# Redesigning a minibinder for a bacterial DinB-like protein

The target, a DinB-like domain-containing protein: MENELSDRFEARWRFARGLTRDLLESLKTSELAFSPGSHLGPFWKHFRHLGRVQENYLRALETGKIVFGFDGASYSGDASKKPLLDYLDRLDVRLKQKLKTFEAARKIDWFGSTIDADTHLMRLADHEILHHGMFVVYVRLLGREFPSSWALWGL

The starting binder, 85 residues long: GFEKYLKEVEKKIEKVMKKVAKIFNLENNEEFKNFFEDFKKELLELGKKDKNLYYAIFLLFVYGYELLMFNIMEFYFDYKEEKKQ

The predicted pose of the binder on its target:
């Protein structure tokens, strides 16, 4: 039962994170620094954001509550590809370890709503896919090609 | 046509920001309001450049405020940290 739920989430996560990693791998340093506006932020911060959100979701599996905050976030690197890839890969190792003790019915306080832990994890995957929408905007503004794996979106 | 879509996108952005402001007790915070207005202006200006960018922006808000609030709040937190210097 838990192994099947864990396997289904891992497959969904591998799909979403795989697209993220393929895009990040394909970007030049100058493209990572690109920002269409000071409040929309540079491309590299959106990859950091995905990692920081993942840290919050993983922490909530321990505490039972999702908390907005980046105190103790583990990434202090810059706008460079390898540190960002290493960060995301390290977080995926942590996620895999957490899934071994995963209790799907555990309750999470989601900003005042109570949800199950499996719904909480699916929302993490939803968040990543949402940011792929923003990445489409950035890639089009840069005038560059998408990675080949992104052809599944018709891109 | 396109002006109507921009107004609908703006309404959805405002709805998201009202919920985020309430969750984080920022409803009366002028600094956050100003940051949000600049964010909104930049996002809508991207939509004016290209209809495909407009549709991508619209899709960002279809998924609801919970998924977007981490992004907005992280960048507001960065802004706050940068101002301390």
């Amino acid at each position: 039962m838990e192994n099947e739920l864990s396997d289904r989430f891992e497959a969904r996560w591998r799909f979403a994170r795989g697209l993220t990693r393929d895009l990040l791998e394909s970007l030049k340093t100058s493209e990572l620094a690109f920002s269409p506006g000071s409040h929309l932020g540079p491309f590299w911060k959106h990859f950091r954001h995905l990692g920081r959100v993942q840290e919050n979701y993983l922490r909530a599996l321990e505490t039972g509550k999702i908390v907005f905050g980046f105190d103790g976030a583990s990434y202090s690197g810059d706008a460079s590809k390898k540190p960002l890839l290493d960060y995301l890969d390290r977080l995926d190792v942590r996620l895999k370890q957490k899934l071994k003790t995963f209790e799907a019915a555990r309750k999470i306080d989601w900003f005042g709503s109570t949800i199950d832990a499996d719904t909480h994890l699916m929302r993490l995957a939803d968040h990543e896919i949402l940011h792929h929408g923003m990445f489409v905007v950035y890639v089009r503004l840069l005038g560059r090609e998408f990675p080949s794996s992104w052809a599944l979106w018709g891109l | 046509g396109f002006e109507k879509y921009l107004k609908e996108v703006e309404k959805k952005i405002e709805k998201v920001m009202k919920k985020v402001a309430k969750i984080f007790n920022l409803e009366n915070n002028e600094e956050f309001k100003n940051f949000f207005e600049d964010f909104k202006k930049e996002l809508l200006e991207l939509g004016k450049k290209d209809k495909n960018l407009y549709y991508a922006i619209f899709l960002l808000f279809v998924y609801g405020y919970e998924l977007l609030m981490f992004n907005i709040m992280e960048f507001y937190f960065d802004y706050k940290e940068e101002k301390k210097q």

The site on the target combines histidines (His46, His49, His127, His131), positive side chains (Lys45, Arg48, Arg52), a loop bearing His39 and Leu40, and hydrophobic patches around Phe68, Phe111 and Leu130. All structures and outcomes here are computed predictions, untested by experiment.

Each design is compared with the reference, the best so far. Changed residues always belong to the binder, and the residues they touch to the target.

## Lys12Ala and Phe75Leu

Lys12 in helix 1 has no lasting contact; Phe75 in helix 4 lies against Leu40, Lys45 and His46. Should we expect alanine and leucine to alter binding?

Yes, for the better in the prediction, making this the reference. Leu75 keeps Leu40 and His46, and binder Tyr79 gains His39. The smaller side chain may fit more comfortably, though Ala12 could contribute.

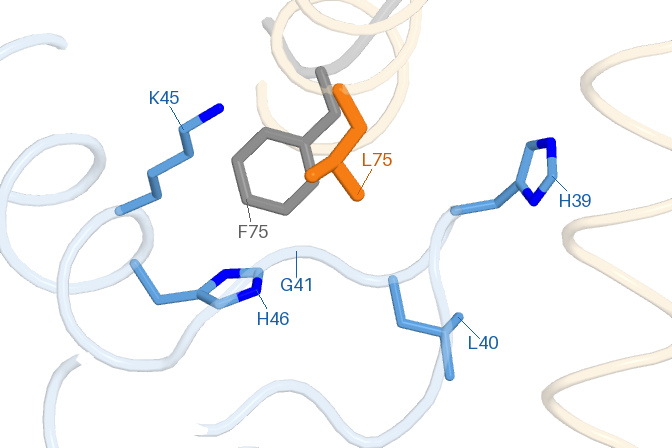
Phe75Leu near target Leu40, Lys45 and His46, with the old side chain gray, the new orange and the target blue. Only one of the repeated predictions is pictured each time, with dashes for its possible hydrogen bonds; the discussion ignores those that don't recur across predictions.

## Leu53Trp, Ala56Val and Leu75Val

In helix 3, Leu53 touches Val137 and Leu141, while Ala56 grazes Val137. Leu75 meets Leu40 and His46. Are these changes predicted to enhance affinity, reduce it or be neutral?

They reduce it. The binder shifts, positions 53 and 56 lose contact, and Val75 meets only Gly41. Extra bulk may displace helix 3.

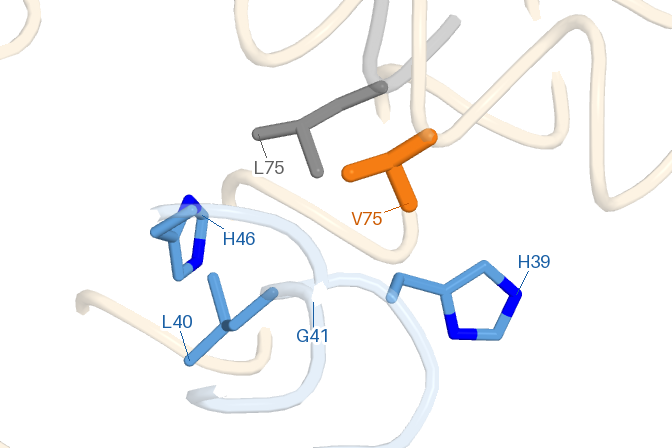
Leu75Val near target Leu40, Gly41 and His46.

## Phe39Tyr, Glu42Lys and Leu43Phe

All three helix 2 residues touch Leu40, and Glu42 hydrogen-bonds to Ser38 and His39. How does this design stack up in predicted binding?

Far behind, with no reliable placement. Lysine cannot accept glutamate's hydrogen bonds from the loop backbone, one plausible cause.

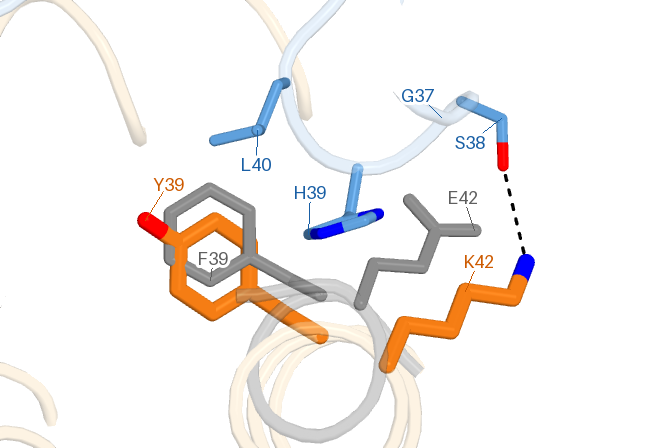
Glu42Lys and Phe39Tyr near target Ser38, His39 and Leu40.

## Leu60Tyr and Asn71Leu

Leu60 in helix 3 covers Leu130, Gly133 and Met134; Asn71 in helix 4 touches His49 and His131. With tyrosine and leucine, is the predicted hold as good?

Yes, about the same, and the reference stays. Tyr60 hydrogen-bonds to His131 and Leu71 reaches His46, which binder Leu75 loses. Gains and losses may cancel.

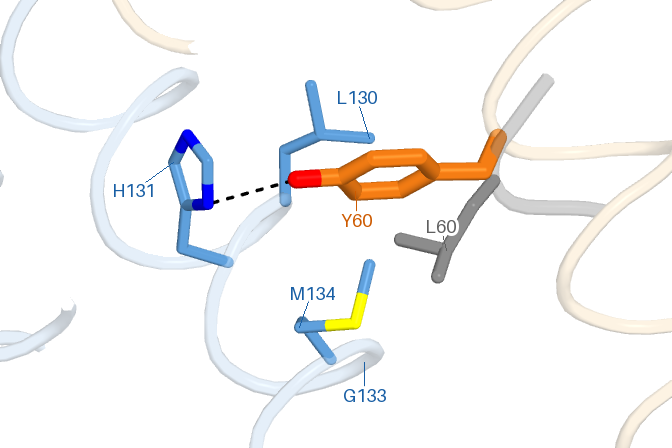
Leu60Tyr near target Leu130, His131 and Met134.

## Phe35His and Asn71Gln

Phe35 in helix 2 rests on His39, and Asn71 on His49 and His131. Should these changes leave predicted binding intact?

No, it worsens. Gln71 hydrogen-bonds to His46 and His131, but binder Leu75 loses both its partners, perhaps outweighing the new bonds.

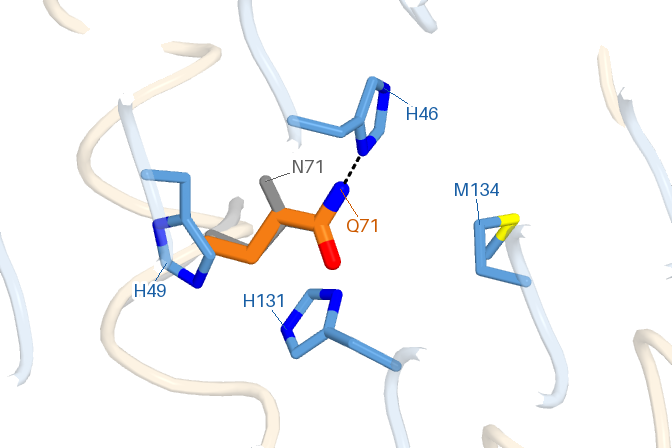
Asn71Gln near target His46, His49 and His131.

## Asp38Ala, Leu43Val and Phe77Ile

In helix 2, Asp38 touches His39 and Leu43 touches Leu40. Phe77 in helix 4 meets target Phe70. Is the predicted effect enhancing, reducing or neutral?

Enhancing, and this becomes the reference. Ile77 reaches both target Phe68 and Phe70, while Val43 only brushes Leu40. Isoleucine may nestle better against the rings, but its effect is not isolated.

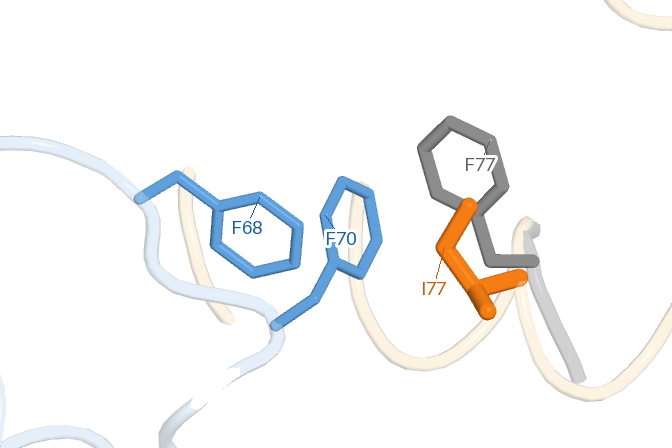
Phe77Ile near target Phe68 and Phe70.

## Ile23Glu, Ala38Asp and Gly47Ala

Ile23 in helix 1 touches Phe111, Ala38 touches His39, and Gly47 in helix 2 has no stable partner. Where does this design rank in predicted binding?

Ahead, so it is the new reference, with Asp38 restored. All three positions contact the target as before, leaving the gain unexplained. Alanine might steady helix 2 better than glycine.

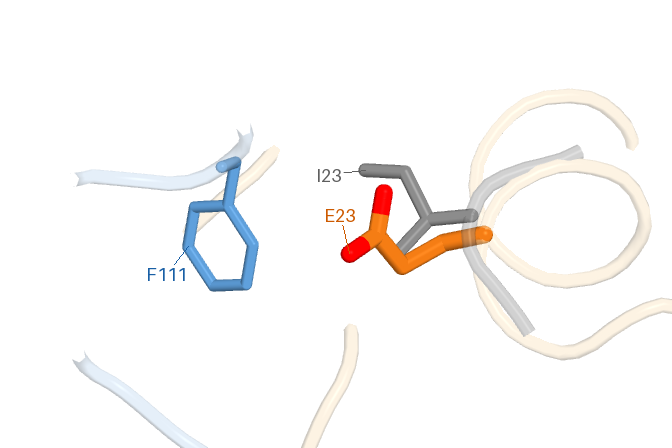
Ile23Glu near target Phe111.

## Ala56Gly, Phe70Gln and Leu75Ile

Ala56 skims Val137 and Leu75 meets Leu40 and His46. Binder Phe70, in helix 4, nestles among Val53, Asn56, Ile66, Val67, Phe68 and Phe111. Is the binder predicted to hold on as well?

No, far less well. Ile75 keeps its partners, but Gln70 trades the hydrophobic pocket for hydrogen bonds to Asn56 and Gly69, probably a poor exchange.

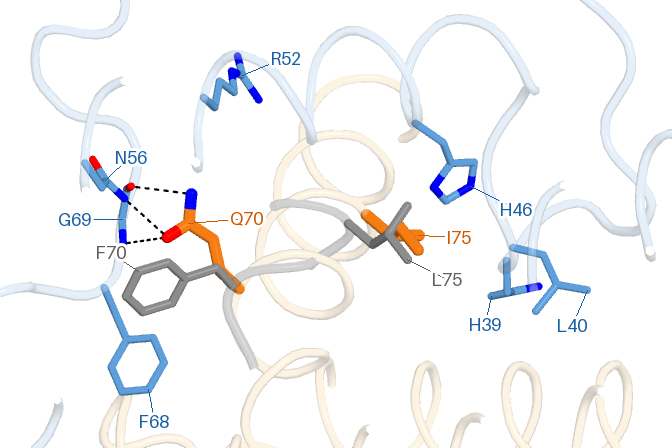
Phe70Gln and Leu75Ile near target Leu40, His46, Asn56 and Gly69.

## Leu75Pro and Glu82Asp

Leu75 lies on Leu40 and His46; Glu82, late in helix 4, hardly reaches Lys45. Should we expect binding to change?

Yes, the prediction is much worse, and the binder's position is uncertain. Proline lacks a backbone hydrogen-bond donor and likely disrupts helix 4.

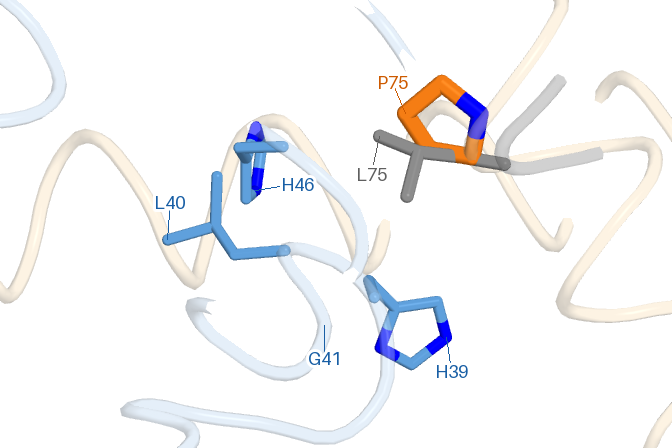
Leu75Pro near target Leu40 and His46.

## Asp38Trp, Glu42Gln and Phe70Val

Asp38 touches His39, Glu42 bonds to that loop, and binder Phe70 fills its pocket. Does predicted affinity rise, fall or stay level?

It falls sharply, with no dependable docking. Valine probably underfills the pocket, while uncharged glutamine may grip the loop less firmly.

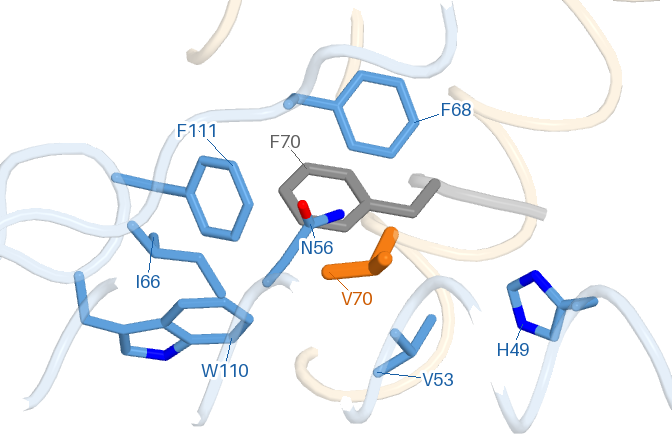
Phe70Val near target Val53, Ile66, Phe68 and Phe111.

## Leu67Ala, Leu68Val and Asp78Asn

In helix 4, Leu67 touches Trp110, Asp126, His127 and Leu130, Leu68 touches Leu130, and Asp78 forms salt bridges with Lys45 and Arg48. How does predicted binding compare?

It trails badly, and no trustworthy complex emerges. Losing hydrophobic bulk and a complementary charge could both matter.

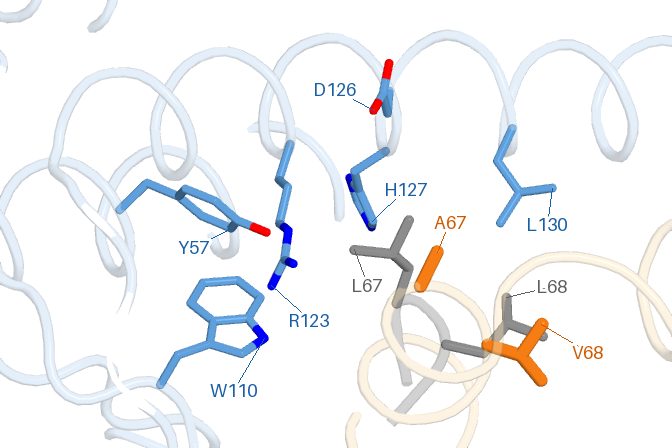
Leu67Ala and Leu68Val near target Trp110, His127 and Leu130.

## Leu53Val and Asn71Thr

Leu53 touches Val137; Asn71 now hydrogen-bonds to His46, beside His49 and His131. Does the modelled hold survive these changes?

It weakens. Val53 scarcely reaches Val137, and Thr71 bonds to His49 and His131 instead. Shorter side chains may pack too loosely.

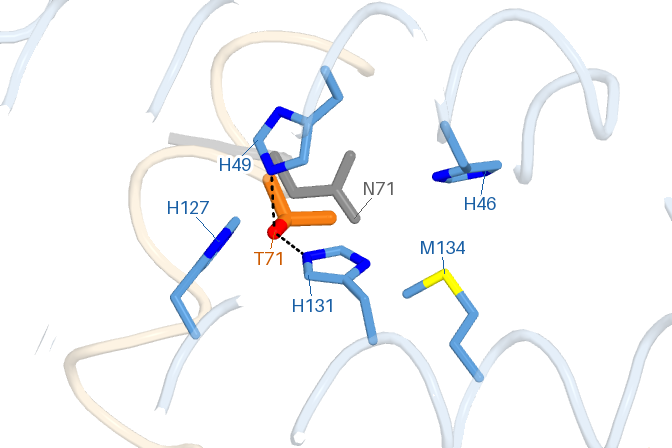
Asn71Thr near target His46, His49 and His131.

## Phe24Arg, Asp38Gly and Leu46Pro

Phe24 in helix 1 meets Phe68, Asp38 meets His39, and Leu46 in helix 2 touches Pro36, Leu40 and Leu141. Should binding stay intact?

No, it is predicted to be far worse, with no clear binding position. Glycine and proline may destabilize helix 2, and arginine replaces an aromatic contact with a charge.

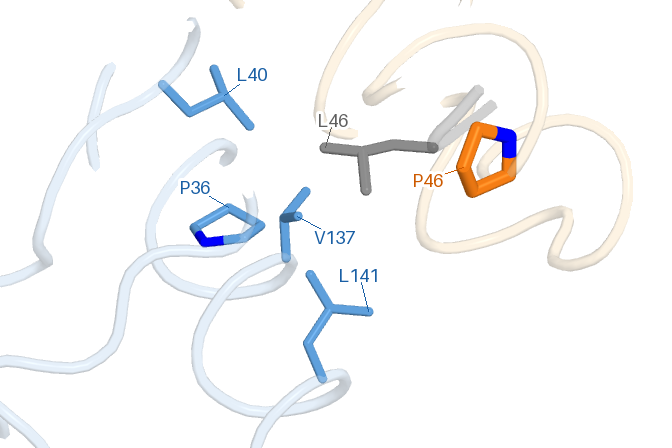
Leu46Pro near target Pro36, Leu40 and Leu141.

## Asn71Asp, Leu75Tyr and Ile77Glu

Asn71 sits among histidines, Leu75 on Leu40 and His46, and Ile77 on target Phe68 and Phe70. Are the changes predicted to be enhancing, reducing or neutral?

Strongly reducing, although Asp71 bonds to His49, His127 and His131. Tyr75 keeps its partners, but Glu77 loses target Phe70. Burying new charges may cost more than the bonds repay.

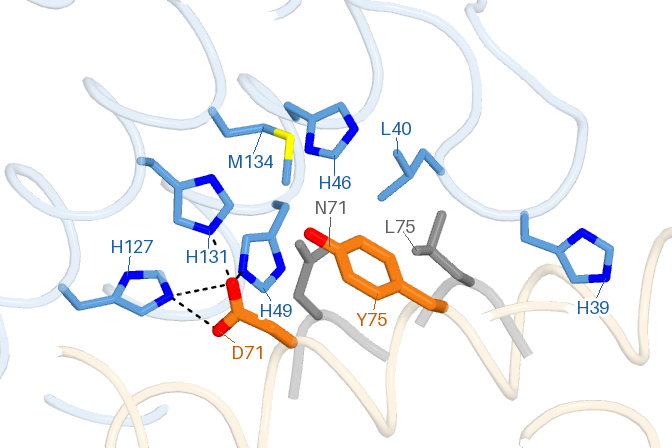
Asn71Asp and Leu75Tyr near target Leu40, His49, His127 and His131.

## Glu66Ser and Ile77Met

Glu66 in helix 4 hydrogen-bonds to Trp110, and Ile77 touches target Phe68 and Phe70. How does this pair stack up in predicted binding?

Roughly level, so the reference stays. Ser66 touches Trp110 without the bond, which seems dispensable. Met77, also nonpolar and not aromatic, keeps both rings.

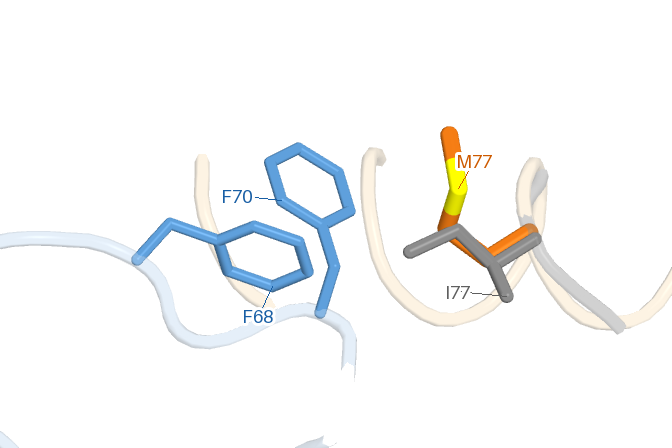
Ile77Met near target Phe68 and Phe70.

## Asp38Tyr, Glu74Arg and Ile77Phe

Asp38 touches His39 and Ile77 the two phenylalanines. Glu74 in helix 4 pairs with Arg48 and Arg52 and hydrogen-bonds to His49. Is the predicted grip as good?

No, it is far poorer, and the placement is unreliable. Earlier references tolerate Phe77, so Arg74 facing two arginines is the likelier cause.

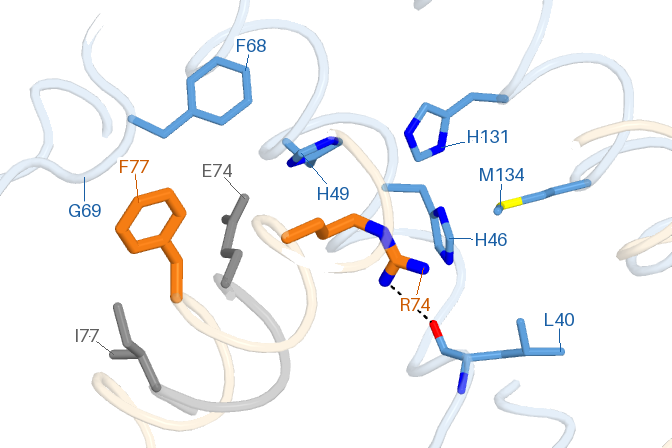
Glu74Arg and Ile77Phe near target His46, His49 and Phe68.

## Phe39Tyr, Glu66Gln and Leu68Tyr

Binder Phe39 touches His39 and Leu40, Glu66 bonds to Trp110, and Leu68 meets Leu130. Should we expect a difference in binding?

Yes, a large predicted loss. Both tyrosines keep the old partners, Tyr68 adds His131, and Gln66 loses its bond, as Ser66 does. The contacts do not explain so steep a drop.

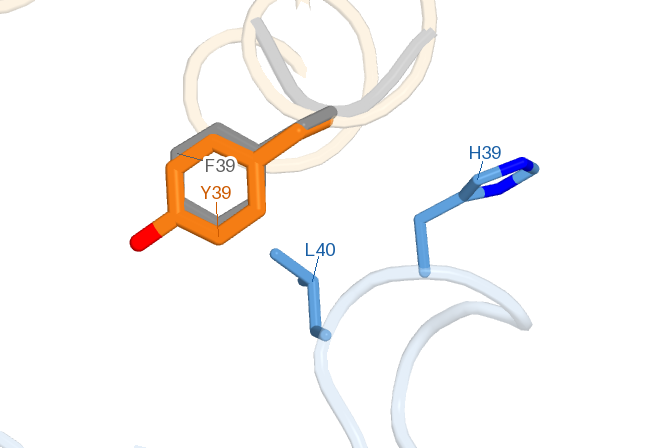
Phe39Tyr near target His39 and Leu40.

## Glu23Phe and Asn71Asp

Glu23 touches Phe111, and Asn71 bonds to His46. Do these changes raise predicted affinity, lower it or leave it alone?

They lower it. Phe23 keeps Phe111, while Asp71 stays against His49 and His131 without the bond. Since uncharged leucine is tolerated here, burying a charge may be the problem.

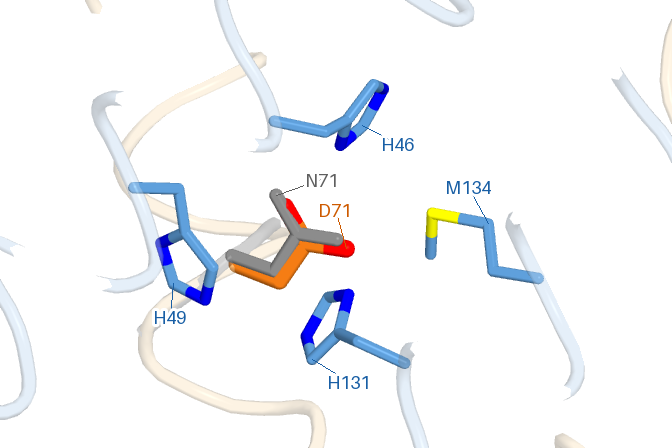
Asn71Asp near target His46, His49 and His131.

## Phe70Tyr and Asn71Asp

Binder Phe70 occupies its pocket, next to Asn71 and its bond to His46. Where does this design stand in predicted binding?

Far behind. Asp71 again lacks the bond, and Tyr70 loses Asn56 and Val67. The drop exceeds that of the previous design, which shares Asp71, suggesting that a hydroxyl suits the pocket poorly.

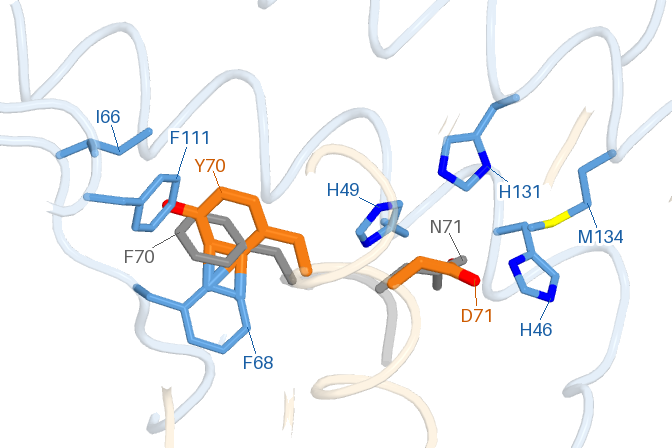
Phe70Tyr and Asn71Asp near target His49, Phe68, Phe111 and His131.

## The resulting binder

The best design carries Lys12Ala, Ile23Glu, Leu43Val, Gly47Ala, Phe75Leu and Phe77Ile. Its interface is confidently modelled, and its predicted binding is far better than at the start.

Its sequence: GFEKYLKEVEKAIEKVMKKVAKEFNLENNEEFKNFFEDFKKEVLELAKKDKNLYYAIFLLFVYGYELLMFNIMELYIDYKEEKKQ

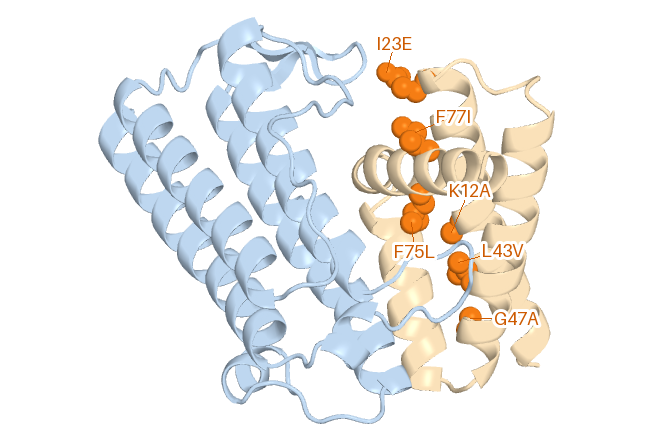
The final complex, target pale blue and binder pale orange, with side chains that differ from the start as orange spheres.

## What this target wants

Every design combines changes, so preferences at single positions are inferences. The predictions favor an intact helix 4 with Phe70 in the pocket lined by target Val53, Ile66, Phe68 and Phe111, and Leu67 and Leu68 against target Leu130. Binder Glu74 and Asp78 complement the target's Lys45, Arg48 and Arg52. Position 75 fares best with leucine, 77 with isoleucine or methionine, and 71 with asparagine or possibly leucine.

On helix 2, they favor binder Glu42 bonding to the target's Ser38 and His39, with Phe39 and Leu46 covering target Leu40. On helix 3, they favor leucine at 53, against target Val137.

They disfavor proline in these helices, smaller or more polar residues at 70, aspartate at 71, and positive charge at 42 or 74. Extra hydrogen bonds alone do not ensure better predicted binding, particularly where packing is lost.